Biochemist: The target is a bacterial maleylpyruvate isomerase: MRQLYDYFRSSAAYRVRIVLQLKGLSYESINVSLLDNVHQSTRYTRYNAQGLVPTLVEDDGVMLTQSLAICEYLDETYPLPSILPWDAVGRARVRALAQTIACDIHPLNNLRVLRYLEQNLGLSAAKKITWYHHWVIAGFDALELQLQQTRGEYCYGDAVTLADVCLVPQVYNALRFHCDMTSYPTIMEISNNCLNQYAFLNASPEHNFNLREGL

The starting design is a 92-residue minibinder: MFNFDLSQYSSDEVKQQLYVLKKLLRAFKSGRLSRSQVKEQLEHNKSIASKAISIMYELLLERLANGGDDDDDDEDDIKTIEEMIELFEEVL

Co-folded model of the target and the binder:
């Protein structure tokens, strides 16, 4: 059976869970505790040399890392329903929205960065939260304006795309860190529209809190 | 041959379905998807699509259901998917 090396609160793993749900694909969740540093163990780094989640392992033994690459692999291999539009310009616009989140917001606030700020650079908890909020706000200020140009019901028109797949996990994380979202009504409306879909709800951290022993 | 009314679809819907069907066909021809996996994809998308779009997937599934559980004639199923693609291409 297909396996996802997963941590329920990982934004990147959440993206892959959404795509698996959208496409109706079965998988076994293998818990990789980030709080217990399992992701840095030799047991896990043989699957993912970066020590990050997610890692997708297919039945034939193919191992894939990087959430955006995994999402596009799933869309190419299991094309129904699509997470990308038919036209090259549309795909570029969807990918740009997704990459604003996955390349320019999330990596600056990843657990490994927050730990480094605290443990190696000595940031107080308050200054670590200030860092987190700063990069979310900088990214969402730009994204809010971009979405006003591209949106329909979702990030790009009226169909769910890779942009929505990235947006919902970032909004979840921002709310967990108590970011003020009152300036982002477009982002919030789209995120709420997505959460009315079972694929997004079933992929959520609350529905994927794994009590089973993992790796 | 398929007989159904394409007038209910916008140009963008037709183009999006062509994009997806061509990806599905490539995955099937290359062996990345088995015949049973193609059917699972079609069944899943039929269950979640709009009424108009799910009619197309229902018609595809009916034509892919040919004789015998051990019938593995991928070439006939490839031709069936190609016929749906051609039908949509003619509307453009």
């Amino acid at each position: 059976m297909r396996q996802l090396y997963d941590y329920f609160r990982s934004s990147a793993a959440y993206r892959v869970r959404i795509v698996l749900q959208l496409k109706g694909l079965s998988y076994e969740s293998i818990n990789v505790s980030l709080l217990d540093n399992v992701h840095q163990s030799t047991r896990y780094t043989r699957y993912n040399a970066q020590g990050l989640v997610p890692t997708l392992v297919e039945d034939d033994g193919v191992m894939l890392t990087q959430s955006l690459a995994i999402c596009e692999y799933l869309d190419e291999t299991y094309p129904l329903p699509s997470i990308l539009p038919w036209d090259a310009v549309g795909r570029a616009r969807v990918r740009a929205l997704a990459q604003t989140i996955a390349c320019d917001i999330h990596p600056l606030n990843n657990l490994r960065v927050l730990r480094y700020l605290e443990q190696n650079l000595g940031l107080s908890a308050a200054k670590k939260i200030t860092w987190y909020h700063h990069w979310v706000i900088a990214g969402f200020d730009a994204l809010e304006l971009q979405l006003q140009q591209t949106r329909g019901e979702y990030c790009y028109g009226d169909a769910v795309t890779l942009a929505d797949v990235c947006l919902v996990p970032q909004v979840y994380n921002a709310l967990r860190f108590h970011c003020d979202m009152t300036s982002y009504p477009t982002i919030m409306e789209i995120s709420n529209n997505c959460l009315n879909q079972y694929a997004f709800l079933n992929a959520s951290p609350e529905h994927n809190f794994n009590l089973r022993e993992g790796l | 041959m398929f007989n159904f009314d394409l007038s209910q679809y916008s140009s963008d819907e037709v183009k999006q379905q062509l994009y997806v069907l061509k990806k599905l066909l490539r995955a099937f021809k290359s062996g990345r998807l088995s015949r049973s996996q193609v059917k699972e994809q079609l069944e899943h998308n039929k269950s979640i699509a709009s009424k108009a779009i799910s009619i197309m997937y229902e018609l595809l599934l009916e034509r892919l259901a040919n004789g015998g559980d051990d019938d593995d004639d991928d070439e006939d199923d490839i031709k069936t998917i190609e016929e749906m693609i051609e039908l949509f291409e003619e509307v453009l």

Where do they meet?

Structural biologist: Mainly along the target's stretch from Y73 to W86, where a helix gives way to a loop rich in prolines and hydrophobic side chains. Binder helix 1 spans target D75, P79, L80, P85 and W86, while helix 2 meets Y78, L80, P81 and the neighbouring L22 to G24. Every structure and every change in binding we discuss is computed, with no measurement behind it.

Biochemist: What happens with F4L, D12E and Q41A?

Structural biologist: F4 has no steady contact, D12 grazes target W86, and Q41 lies against target Y78 and L80, hydrogen-bonding to the L80 backbone. Predicted affinity falls sharply. A41 keeps only the L80 packing, although E12 bonds to W86 and binder N45 picks up the L80 backbone. Losing the glutamine may cost more than those bonds repay.

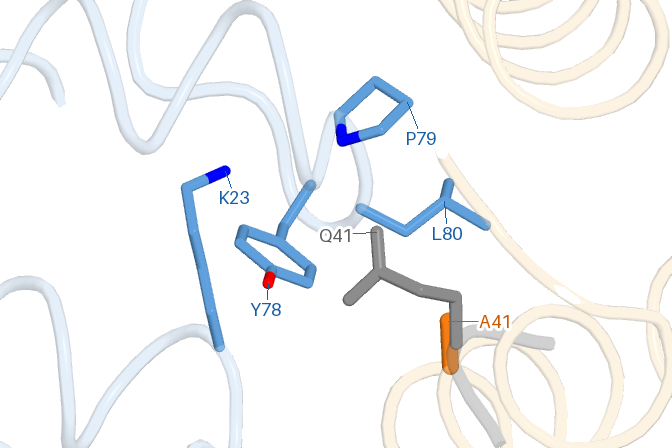
Q41A beside target Y78 and L80, with the old side chain gray, the new one orange and target residues blue. In every panel, a dashed line is a polar contact in that particular model; some don't hold up in repeat predictions, and the text doesn't count them.

Biochemist: And L24I, R32H and L42I?

Structural biologist: L24 rests on target P79 and L42 on L80, while R32 brushes target E76 and T77. This variant is predicted to bind far more weakly. It has no reliable placement, so I can only suggest that isoleucine, branching nearer the backbone, fits poorly where leucine sat.

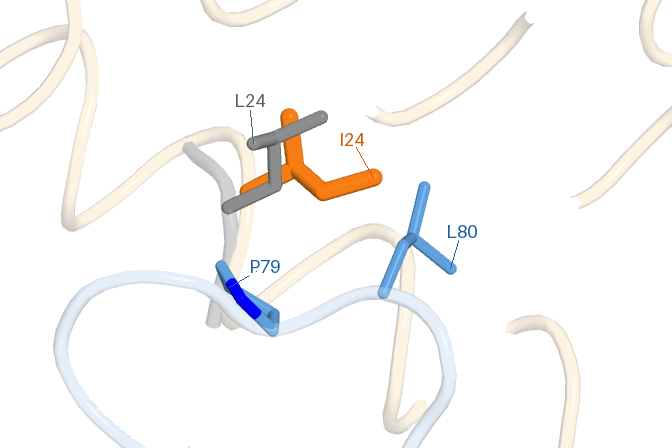
L24I near target P79 and L80.

Biochemist: What about K15R, V20A and R32K?

Structural biologist: K15 lies on target W86, V20 covers target P79 and L80, and R32, in a binder loop, has just that glancing contact. Predicted affinity rises, and this becomes the parent for further mutations. R15 stays on W86 and A20 on L80. K32 forms a salt bridge with target D60, hydrogen-bonds to Y73 and packs against Y73 and T77. That plausibly outweighs some packing lost by binder Q41 and N45, though no mutation is tested alone.

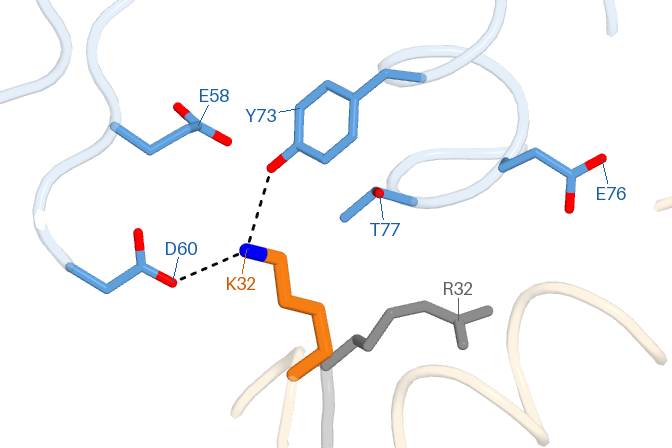
R32K among target D60, Y73, E76 and T77.

Biochemist: On that parent, what do Y19A, A20V and K23A do?

Structural biologist: Y19 sits against target P85, W86 and R91, and A20 against L80. Binder K23 pairs with target D75 and E76 and touches P79. The mutations are expected to hurt badly, and no dependable pose emerges. The starting design accommodates V20, so removing the ring and the positive charge is the likelier cause.

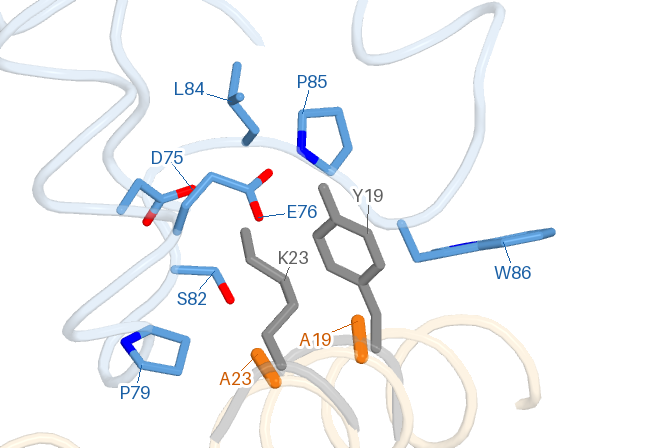
K23A and Y19A overlaid on the parent's pose, with target D75, E76, P85 and W86.

Biochemist: Suppose we take Y19R, L24A and L42Y.

Structural biologist: Y19 covers the patch around target W86, L24 meets target P79, and L42 now hardly reaches L80. Predicted affinity drops steeply, leaving the arrangement uncertain. Arginine and alanine may cover the target's nonpolar prolines poorly, or the added tyrosine may not fit.

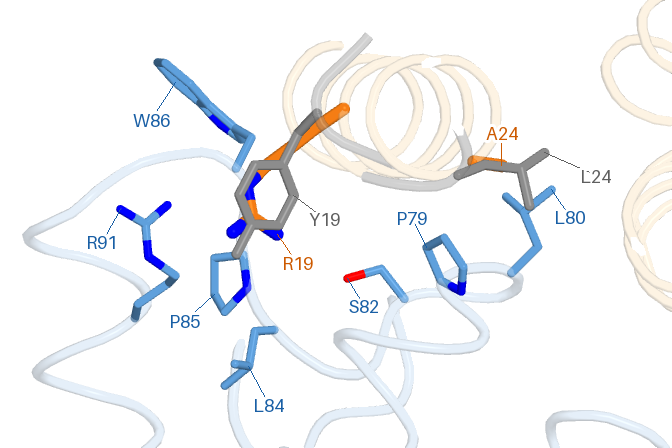
Y19R and L24A near target P79, P85, W86 and R91.

Biochemist: How do H44F, N45Y and Y57I fare?

Structural biologist: H44 hydrogen-bonds to the backbone of target L22 and G24; N45 and Y57, the latter on helix 3, touch target L80. Binding is predicted to be much weaker. F44 keeps the packing but cannot make those bonds. Y45 covers target L80 and P81, but I57 loses contact, and binder Q16 and Y19 give up contacts with W86 and P85. Extra hydrophobic surface seems a poor trade for these losses.

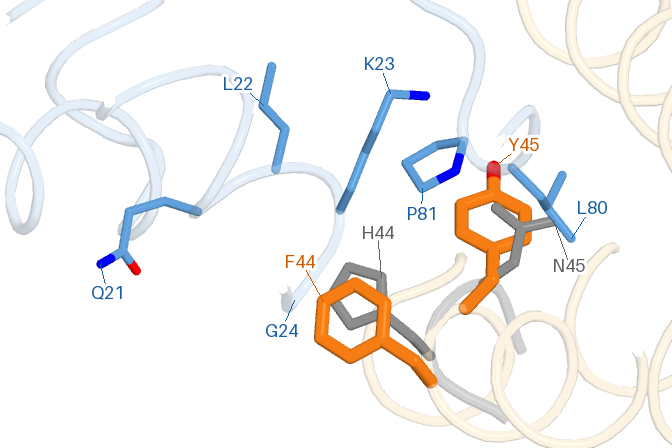
H44F and N45Y beside target L22, G24, L80 and P81.

Biochemist: And R15W, L24Y and H44Y?

Structural biologist: The old residues meet target W86, P79 and the L22 to G24 segment, respectively. Predicted affinity falls a long way. There is no trustworthy pose to inspect, but three bulky rings could crowd the interface, and tyrosine is unlikely to reproduce histidine's bonding geometry.

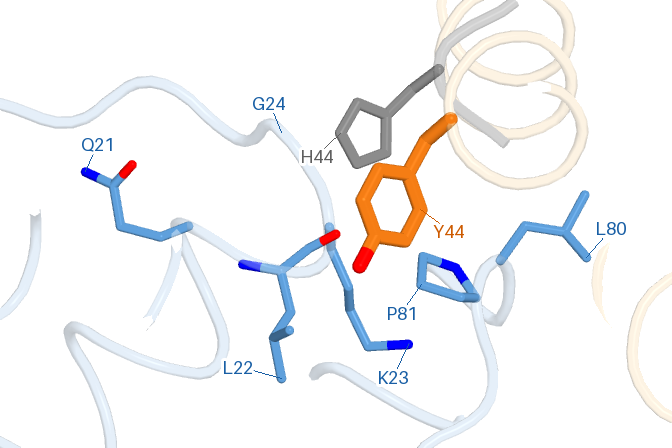
H44Y overlaid on the parent's pose, by target L22, K23 and G24.

Biochemist: What if L24Y comes with Q41F and I48F?

Structural biologist: L24 and I48 rest on target P79 and P81, and Q41 bonds to the L80 backbone between them. This set is expected to hurt greatly. Its contacts are unresolved, though phenylalanine cannot supply glutamine's hydrogen bond.

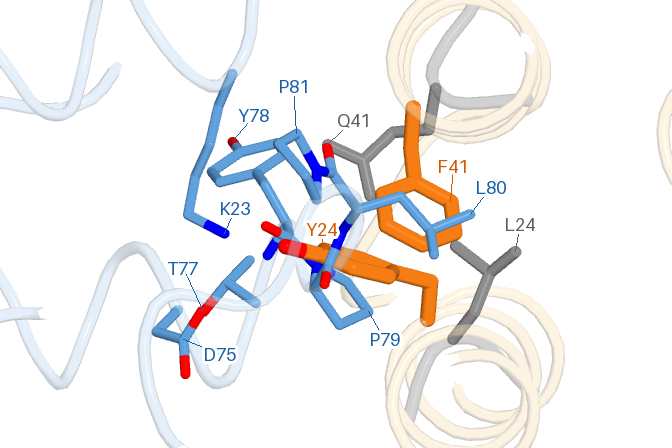
Q41F and L24Y overlaid on the parent's pose, along target Y78 to P81.

Biochemist: How about A20W, Q41Y and N45V?

Structural biologist: All three parent residues meet target L80, and Q41 also lies on Y78. The variant is predicted to bind much more weakly, without settling into a clear position. Perhaps there is too little room around L80 for two large rings.

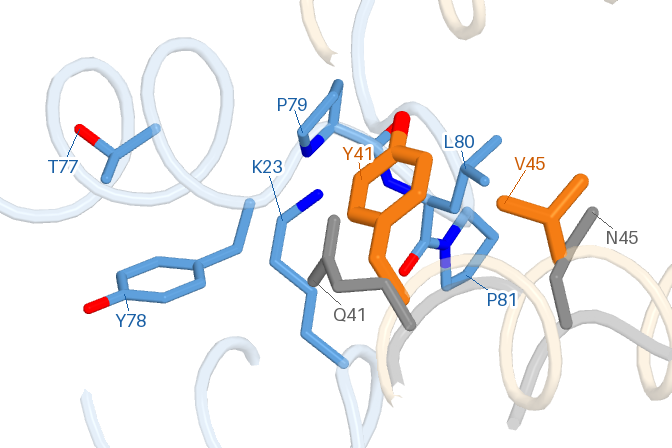
Q41Y and N45V overlaid on the parent's pose, around target Y78, L80 and P81.

Biochemist: What comes of A20L, K32M and H44F?

Structural biologist: A20 touches target L80, K32 links to target D60 and Y73, and H44 bonds to target L22 and G24. Predicted affinity falls heavily. The pose is unreliable, but methionine lacks lysine's charge and phenylalanine lacks histidine's nitrogens, so lost polar contacts are a reasonable guess.

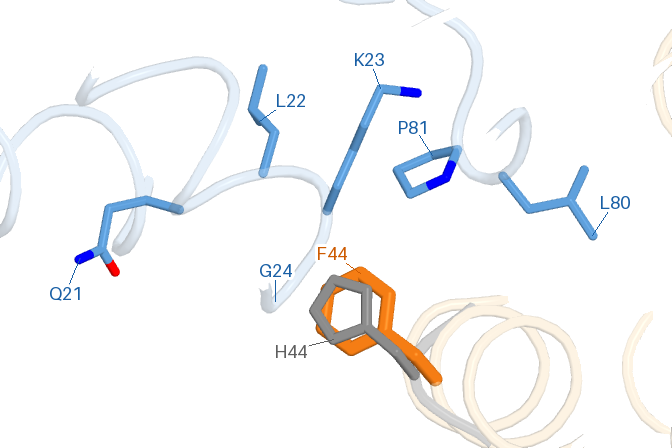
H44F next to target L22, K23 and G24.

Biochemist: And Q16Y, L33R and H44N?

Structural biologist: Q16 hydrogen-bonds to the backbone of target L84 and W86, L33 leans on target T77 and Y78, and H44 holds target L22 and G24. These mutations are expected to hurt severely, and no convincing complex forms. Backbone bonds demand precise reach, which even polar replacements may miss.

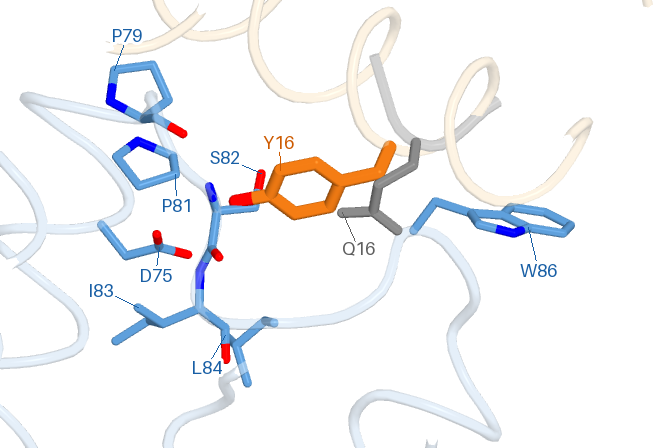
Q16Y overlaid on the parent's pose, near target S82, L84 and W86.

Biochemist: What do Q16T, R26K and L42S give?

Structural biologist: Q16 makes those backbone bonds, whereas R26 only skims target E76 and L42 target L80. Much weaker binding is predicted, with no clear placement. Threonine may be too short at 16, and serine at 42 could loosen the binder's own packing.

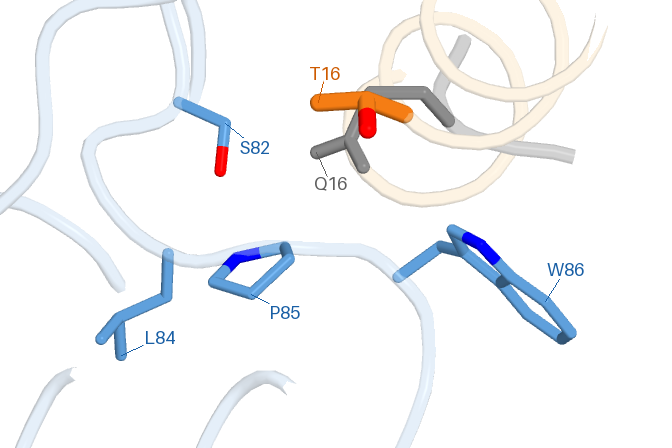
Q16T beside target L84, P85 and W86.

Biochemist: What about Q8K, L59Q and E90S?

Structural biologist: They sit in a loop, helix 3 and helix 4, and none of the old residues steadily touches the target. Predicted affinity rises, making this the new parent. The replacements make no steady contact either, so the interface does not explain the gain.

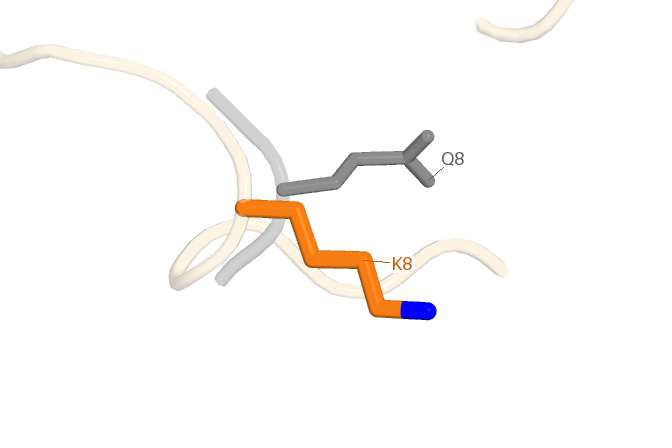
Q8K, with no target residue close enough to draw.

Biochemist: From there, how do D12T, A27Y and Q41M do?

Structural biologist: In this parent D12 hydrogen-bonds to target W86, A27 grazes target T77, and Q41 bonds to the target L80 backbone. Predicted affinity falls sharply. Y27 bonds to target E76 and M41 packs along Y78 to L80, but the bonds from 12 and 41 vanish, as do binder K32's links to D60 and Y73. The new contacts apparently cannot cover those losses.

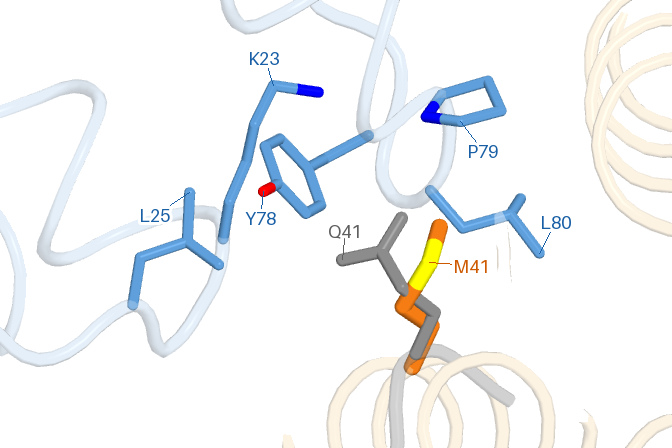
Q41M against target Y78, P79 and L80.

Biochemist: And D12I, Y19L and H44W?

Structural biologist: D12 bonds to target W86, Y19 spans target P85, W86 and R91, and H44 bonds to target L22 and G24. This variant is predicted to bind more weakly. I12 scarcely reaches W86, L19 retains only W86, and W44 keeps the L22 bond but loses the one to G24. Each partial loss may contribute.

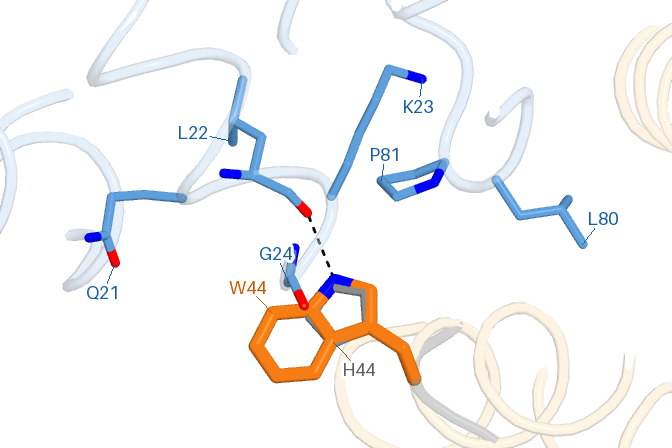
H44W by target L22, K23 and G24.

Biochemist: What happens with R15K, A27N and K32R?

Structural biologist: R15 lies on target W86, A27 brushes target T77, and K32 engages target D60 and Y73. Predicted affinity is essentially unchanged, so the parent stays. K15 still meets W86, R32 keeps only T77, and N27 bonds to the backbone of target E76 and T77. Those bonds may offset what the lysine at 32 provided.

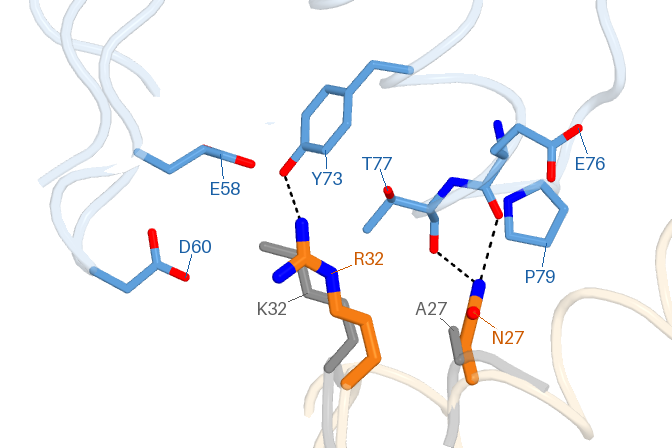
K32R and A27N among target D60, Y73, E76 and T77.

Biochemist: How about R15V, K23V and Y57I?

Structural biologist: R15 touches target W86, binder K23 forms a salt bridge with target D75, and Y57 meets target L80. The combination is expected to hurt a great deal. No pose is dependable, but valine cannot pair with an acid, and all three shorter side chains may fail to reach their partners.

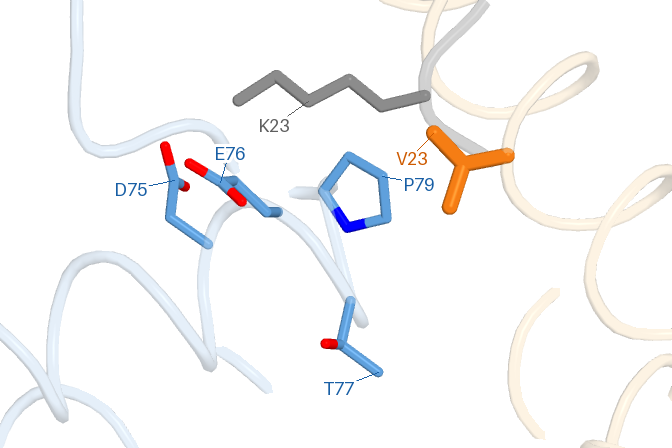
K23V near target D75, E76 and P79.

Biochemist: And R15L, R26A and N45D?

Structural biologist: R15 rests on target W86, R26 now pairs with target E76, and N45 lies against target L80. Predicted affinity drops steeply, and the new contacts cannot be assigned. Removing a salt bridge while placing a charge beside a leucine could account for it.

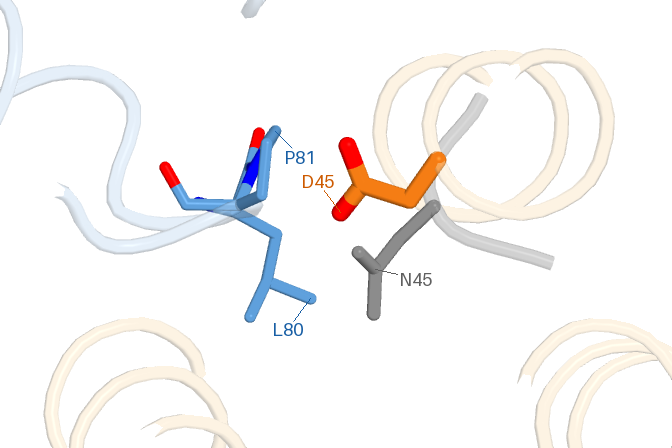
N45D beside target L80 and P81.

Biochemist: Which design comes out best overall?

Structural biologist: The one carrying K15R, V20A and R32K together with Q8K, L59Q and E90S. Its interface is modelled with confidence, and it is predicted to bind more tightly than the start: MFNFDLSKYSSDEVRQQLYALKKLLRAFKSGKLSRSQVKEQLEHNKSIASKAISIMYEQLLERLANGGDDDDDDEDDIKTIEEMIELFESVL

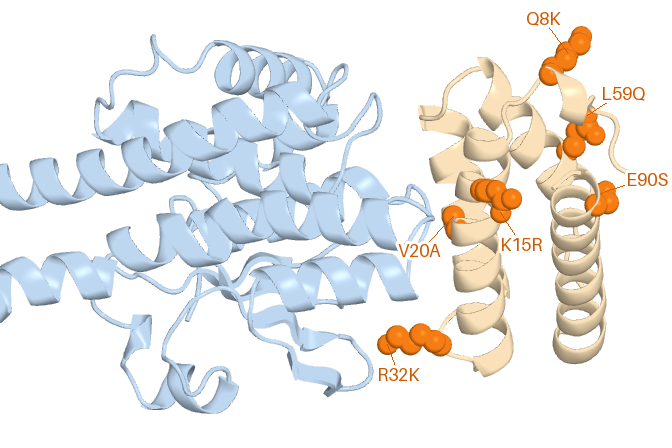
The final complex, with the target pale blue, the binder pale orange and side chains that differ from the start as orange spheres.

Biochemist: So what does this target want from a binder?

Structural biologist: The predictions favor snug packing around its loop: binder Y19 on target P85 and W86, L24 on P79, I48 on P81, and Y57 with a small residue at 20 on L80. They favor polar side chains that reach the target's backbone, namely glutamines at 16 and 41 and histidine at 44. Positive residues at binder 23, 26 and 32 suit target D75, E76 and D60, though the D60 pairing looks dispensable when asparagine occupies 27.

Because the mutations come in groups, each position's role is an inference. Still, the predictions argue against crowding the loop with large rings, trimming binder Y19 or K23, and trading hydrogen bonds to the target's backbone for hydrophobic bulk.